Engineer: The target is a DUF2845 domain-containing protein from Pseudomonas. Its site consists of several strands and the neighbouring loops, and the design is a 94-residue minibinder.

Target sequence: MNRFPALPAFILLLACHSASASTTLRCGNGLVSAGSTTSEVLQKCGEPIARDLLGSVIRTGNYGESYELQVEEWSYAPRNGMYQFLRFEGGRLVRVDSKRKQ

Starting binder: QEYFMFLDDEDKQEVQNDPELREFREAIRSGKYNENEVAEEAVQEYGEKTALIMMAILDLLDGEFTGKGTREQAREALRKLRDFLRRFRRRHRQ

Structure prediction before any mutation:
Amino acid sequence: MNRFPALPAFILLLACHSASASTTLRCGNGLVSAGSTTSEVLQKCGEPIARDLLGSVIRTGNYGESYELQVEEWSYAPRNGMYQFLRFEGGRLVRVDSKRKQ
Amino acid sequence: QEYFMFLDDEDKQEVQNDPELREFREAIRSGKYNENEVAEEAVQEYGEKTALIMMAILDLLDGEFTGKGTREQAREALRKLRDFLRRFRRRHRQ
């Protein structure tokens, strides 16, 4: 019955959605990586199926100063059974999250 | 820019008949491996140009191949792809 009670804790730690995260997206015969602008992503990957404006985040610079970056999330249709969610901060790609199609 | 087909018929058969490449492509197709993570690690190890050719070689297993480069570049990318997928499997066991 109680074989490995640590398994639930291990599973909970692995339930983080960032387990499928990357900084690179393959689209068509091209690649886009973190730092790519929204225009570059549109040119290489085409129109997303959804765009969500998520407000902004505050980032701290190298000298402690604060600056505000606009946040967008773009969704792309499934590829290999995985939806792709692109997070842009200040108009630049920072992360790609993949989630399995149901 | 134009897409060129750089593998001859023998090279394509070599790729299509390679059980290790077929198994890896199926792992991507089924979602066992995240294709973006595969691409990211390939870029980190070999750079964007080589990584694109490696991914295009894998697409040949789906009957599509639109690569850019020379046959020499494609053959070199194929050698690198075989080494890469073995390391990738070890890093992502299960």
């Amino acid at each position: 019955m109680n074989r490995f009670p640590a398994l639930p804790a291990f599973i909970l730690l692995l339930a983080c959605h960032s387990a499928s995260a990357s900084t690179t997206l393959r689209c068509g015969n091209g690649l886009v990586s973190a730092g790519s602008t929204t225009s570059e992503v549109l040119q290489k990957c085409g129109e997303p199926i959804a765009r969500d404006l998520l407000g902004s985040v505050i980032r701290t610079g190298n000298y402690g100063e604060s600056y505000e970056l606009q946040v967008e999330e773009w969704s792309y249709a499934p590829r290999n059974g995985m939806y792709q969610f692109l997070r842009f901060e200040g108009g630049r790609l920072v992360r790609v999250d993949s989630k399995r199609k149901q | 820019q134009e897409y060129f087909m750089f593998l001859d018929d023998e090279d394509k058969q070599e790729v299509q008949n390679d059980p290790e490449l077929r198994e890896f492509r199926e792992a991507i197709r089924s979602g066992k491996y995240n294709e973006n993570e595969v691409a990211e690690e390939a870029v980190q190890e070999y750079g964007e140009k080589t990584a694109l050719i490696m991914m295009a070689i894998l697409d040949l297993l789906d009957g599509e191949f639109t690569g850019k480069g020379t046959r020499e570049q494609a053959r070199e990318a194929l050698r690198k792809l075989r080494d890469f997928l073995r390391r990738f499997r070890r890093r992502h066991r299960q």

Analyst: Every structure and outcome here is computed rather than measured, with each effect coming from a comparison of modelled interfaces. Each trial is judged against the best design so far, the incumbent.

Engineer: The first trial is R25Y+R29E, in the binder's second helix. R25 hydrogen-bonds to target N80, which R29 only grazes. What happens?

Analyst: Predicted affinity decreases. The variant has no reliable placement on the target, so its contacts are unknown. Losing the N80 bond may contribute, but the replacements cannot be separated.

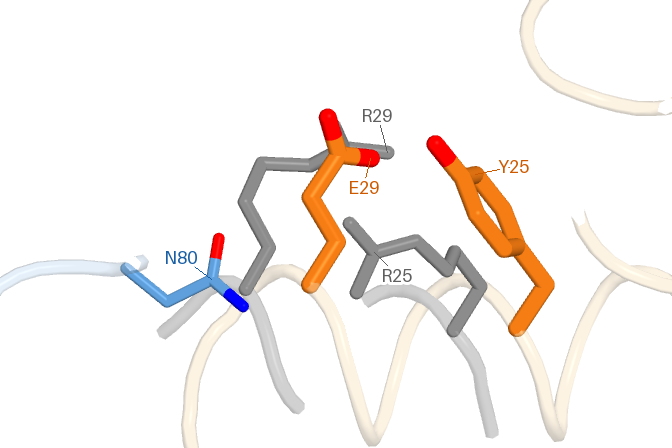
R25Y+R29E near target N80, with old side chains gray, new ones orange and target residues blue. Each close-up shows one of several predicted models, with close polar atoms joined by dashes; only those that persist from model to model count as bonds in the text.

Engineer: What about I28Q+N36L? Binder I28 brushes target N80, while N36 rests against target T24 and L25 and hydrogen-bonds to Q84 and the R26 backbone.

Analyst: This is expected to be a far weaker binder, and no dependable complex emerges. A leucine side chain cannot make asparagine's hydrogen bonds, a plausible cause, though I28Q may also matter.

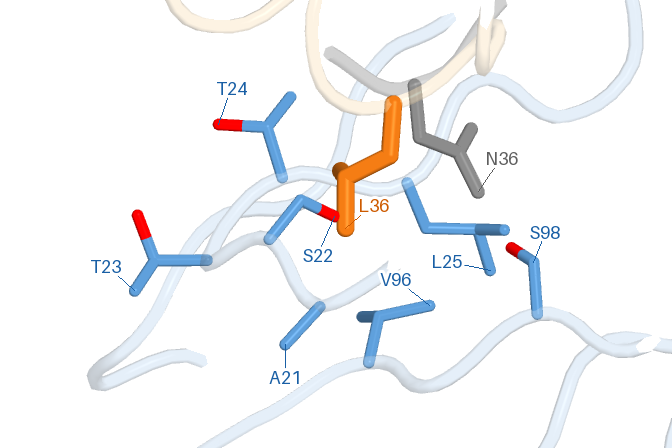
N36L, laid onto the earlier design's pose, with target A21 to L25, V96 and S98.

Engineer: And R29A alone, where the binder's arginine only grazes target N80?

Analyst: Predicted affinity is about the same, so the starting design stays. Alanine also grazes N80, suggesting that the long side chain adds little here.

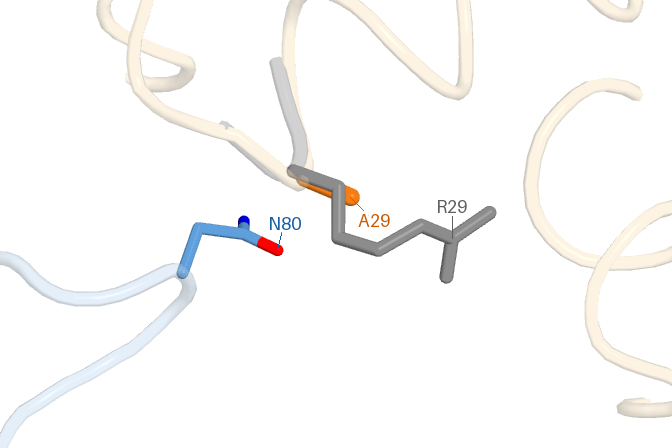
R29A beside target N80.

Engineer: Next is E40R+A56S. E40, in the binder's third helix, hydrogen-bonds to target T23 and lies against T24. A56, in the fourth, just reaches target R26.

Analyst: The pair is expected to enhance affinity and becomes the incumbent. R40 gives up the T23 bonds but stays against T24, and S56 skims target R26 and N29. Binder E37 gains packing and a hydrogen bond with target S22, which may explain the benefit, although binder R25 now sits near the like-charged target R79. Neither replacement can take sole credit.

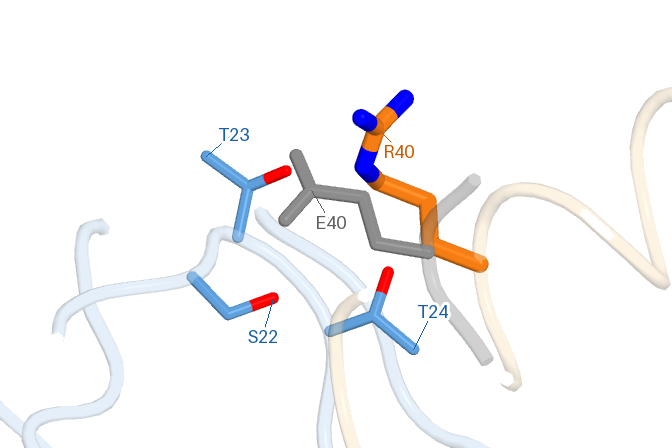
E40R with target S22, T23 and T24.

Engineer: What does F4N do, in a binder loop with no consistent target contact?

Analyst: It leaves predicted affinity essentially unchanged and is not kept. The asparagine makes no lasting contact either, as fits a position outside the interface.

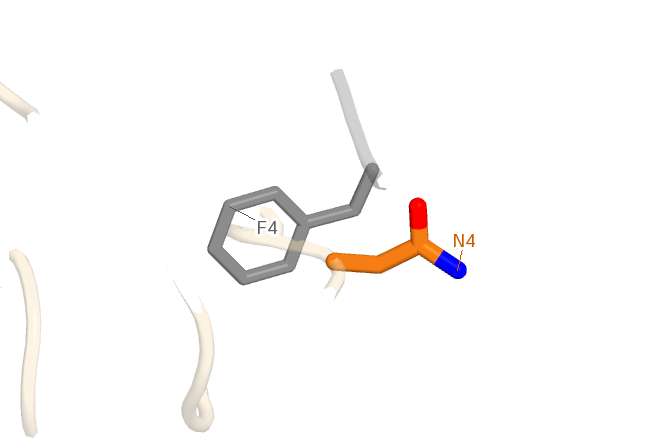
F4N, with no target residue close enough to draw.

Engineer: Then R25K+E26R, in the second helix. Binder R25 hydrogen-bonds to target N80 near target R79, and binder E26 has no regular partner on the target.

Analyst: Predicted affinity increases, and both replacements carry forward. K25 keeps the N80 bond without the close approach to R79, and binder I28 settles against N80. Less repulsion between positive charges is a reasonable explanation. The binder's new R26 makes no steady contact, though it could act indirectly.

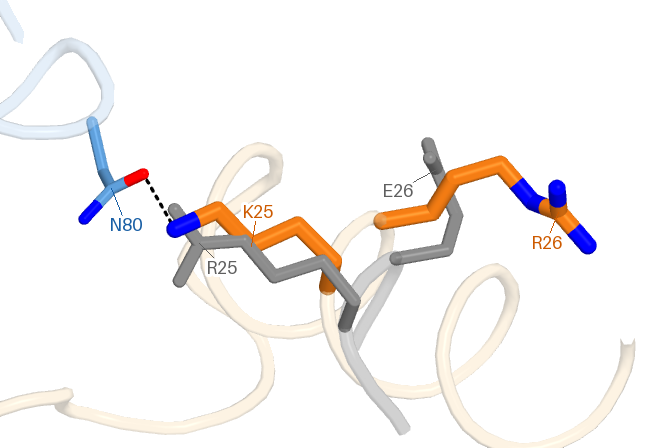
R25K+E26R near target N80.

Engineer: How does E37S+A39G fare? In the third helix, E37 touches and hydrogen-bonds to target S22, and A39 sits against target R26.

Analyst: It is expected to reduce affinity greatly, and the binder cannot be placed with confidence. Serine may be too short to reach S22, while glycine removes a packing methyl group and tends to loosen helices. Either could be responsible.

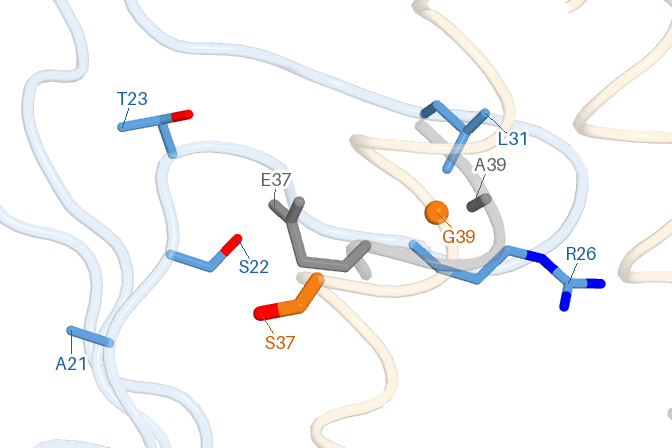
E37S+A39G with target A21, S22, T23, R26 and L31.

Engineer: Consider D59Y, in the fourth helix. The aspartate forms salt bridges with target R26 and R79.

Analyst: Predicted affinity decreases sharply. Tyrosine lies against target R26, but both bridges are gone. Binder K25 and I28 also lose target N80, and binder E35 stops packing against R79. These arginines appear to want a negative partner, which an aromatic ring cannot replace.

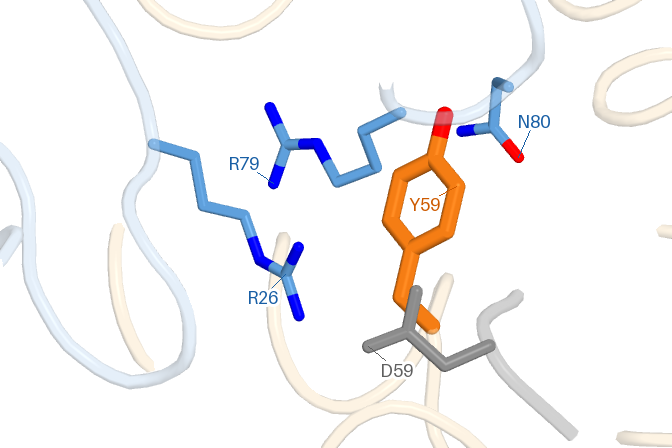
D59Y with target R26, R79 and N80.

Engineer: What about A39L, where the binder's alanine rests against target R26?

Analyst: This is expected to be a stronger binder and takes over as incumbent. Leucine reaches target T24 and L31 as well as R26, probably filling space that alanine leaves open. Binder L52 trades target N29 for R26. The added packing seems to outweigh losing binder N36's bond to the target R26 backbone and binder E35's packing against R79.

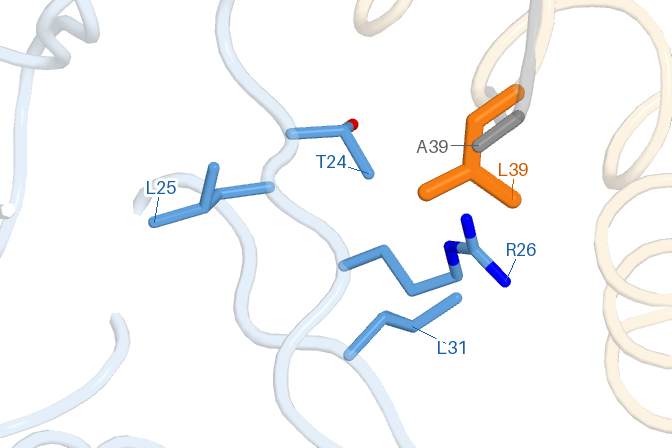
A39L with target T24, L25, R26 and L31.

Engineer: Now N36Q+L52H. Binder N36 contacts target T24 and L25 and hydrogen-bonds to Q84 and S98. L52, in the fourth helix, leans on target R26 and G30.

Analyst: A large decrease in affinity is predicted, with no trustworthy arrangement of the complex. Glutamine keeps the amide, but its extra length may misalign the hydrogen bonds. Histidine may also pack less well than leucine.

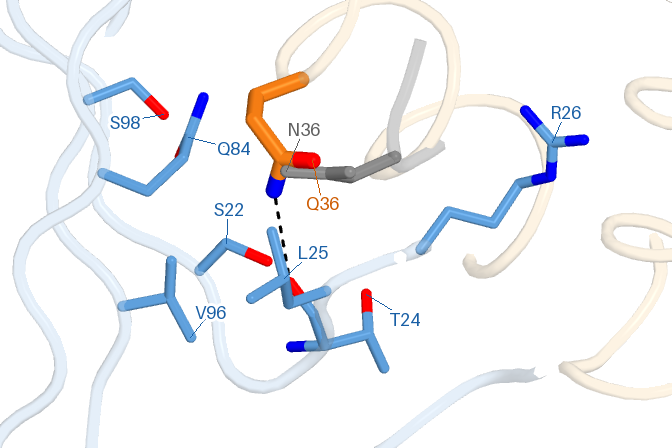
N36Q with target S22, T24, L25, R26, Q84, V96 and S98.

Engineer: And G31Y+E48I? G31, in a binder loop, lightly touches target R100, and E48, in the fourth helix, lies against target L31.

Analyst: The variant is expected to be a much weaker binder. Tyrosine does contact target G81, M82 and R100 and bonds to the G81 backbone, and I48 still meets L31. However, binder I28, R29 and N34 lose interactions with target N80, R100 and S20, respectively. The bulky ring may displace its neighbours, though removing E48's charge could also contribute.

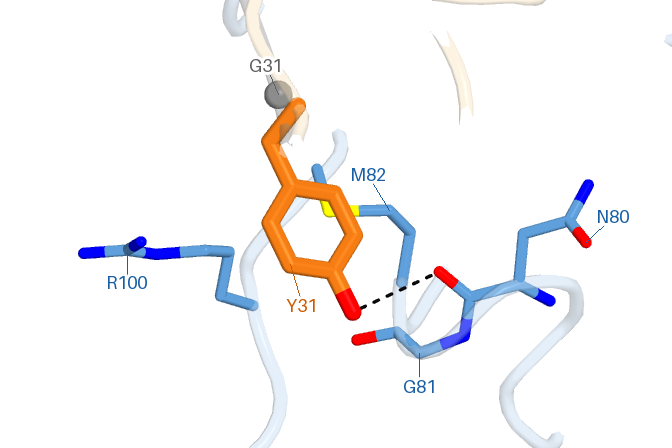
G31Y with target N80, G81, M82 and R100.

Engineer: What follows from R40M, given that the binder's arginine rests on target T24?

Analyst: It is expected to reduce affinity. Methionine only skims T23 and T24, and binder E37 loses its hold on target S22. New contacts from binder L39 to target L25 and binder D59 to target R79 apparently do not compensate. Arginine may help by positioning E37.

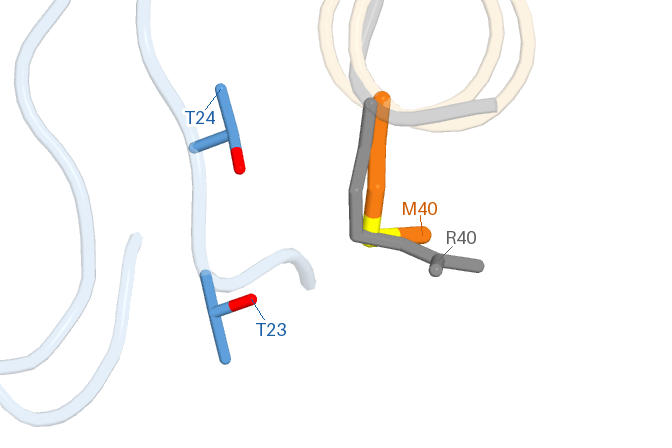
R40M beside target T23 and T24.

Engineer: Take E35S, in the third helix. The glutamate forms salt bridges with target R26 and R79 and hydrogen-bonds to N80.

Analyst: Predicted affinity decreases. Serine holds no stable contact with the target, presumably being too short and lacking the charge. Binder S56 picks up a hydrogen bond to target R26, and D59 bridges to target R79, which may soften the loss.

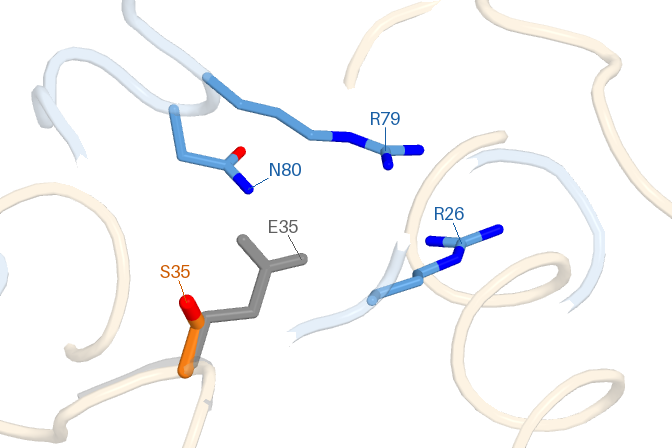
E35S with target R26, R79 and N80.

Engineer: How about R40A+E48W? These binder residues lie against target T24 and L31, respectively.

Analyst: Together they are expected to reduce affinity greatly. Both new side chains only brush those partners, so tryptophan's size buys no packing. Binder E37 again loses target S22, and binder N34 loses its bond to the target A21 backbone. A looser fit along that strand is a likely cause.

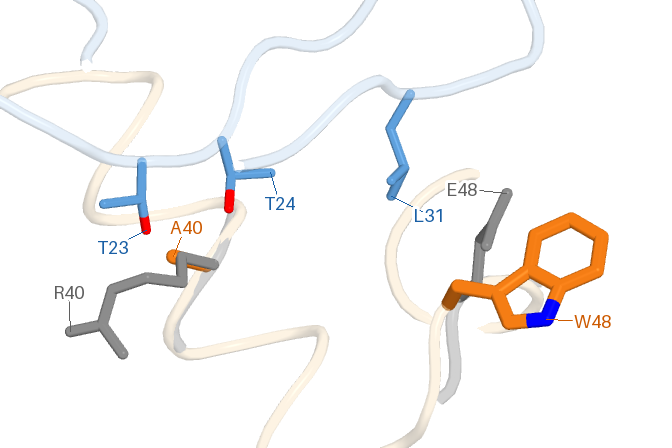
R40A+E48W with target T23, T24 and L31.

Engineer: Then S30N+N34F. S30, in the second helix, grazes target R100. N34, in a binder loop, sits against target S20 and hydrogen-bonds to it and to the A21 backbone.

Analyst: A far weaker binder is expected, and its position on the target is uncertain. Phenylalanine's ring cannot supply those hydrogen bonds, which may be the reason, but S30N is not ruled out.

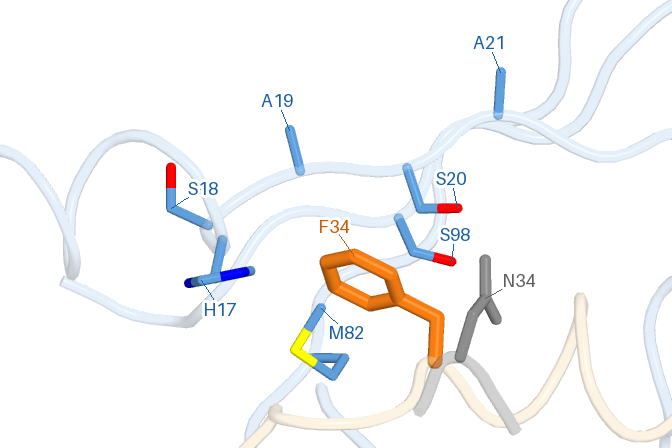
N34F with target H17 to A21, M82 and S98.

Engineer: What does R40H+E48I do, again changing the binder residues against target T24 and L31?

Analyst: Predicted affinity decreases, and the incumbent stays. Histidine hydrogen-bonds to T24 and isoleucine keeps L31, yet binder E37 loses target S22 and binder N34 loses its bond to target A21. Every variant that replaces R40 loses the E37 contact, supporting an indirect role for the arginine.

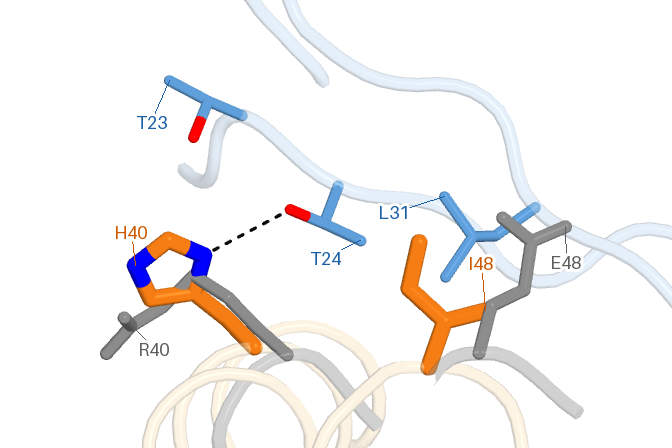
R40H+E48I with target T23, T24 and L31.

Engineer: Which design is best overall?

Analyst: The one carrying R25K+E26R+A39L+E40R+A56S. It is expected to be a far stronger binder than the start, and its interface is modelled with confidence.

Final binder: QEYFMFLDDEDKQEVQNDPELREFKRAIRSGKYNENEVLREAVQEYGEKTALIMMSILDLLDGEFTGKGTREQAREALRKLRDFLRRFRRRHRQ

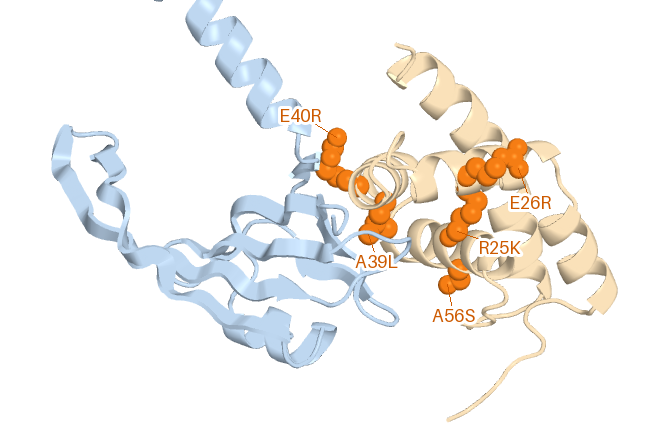
The whole final complex, with the target pale blue, the binder pale orange and side chains that differ from the start as orange spheres.

Engineer: So what does this target want from a binder?

Analyst: The predictions favor acidic side chains at binder positions 35 and 59, facing the target's R26 and R79 patch. Beside them they favor nonpolar packing, with leucine at 39 spanning target T24, R26 and L31, accompanied by binder L52 and M55. Arginine is preferred at 40, against target T24. Single replacements support the choices at 35, 39, 40 and 59.

Along target S20 to L25, they favor the polar binder residues N34, N36 and E37, and near target N80, lysine at 25, though that evidence comes from paired replacements. Binder positions 4 and 29 each tolerate the one replacement tried alone. The predictions argue against removing either acid, replacing R40 or trading the hydrogen-bonding asparagines for hydrophobic residues, and they suggest caution with bulk that gains contacts at its neighbours' expense.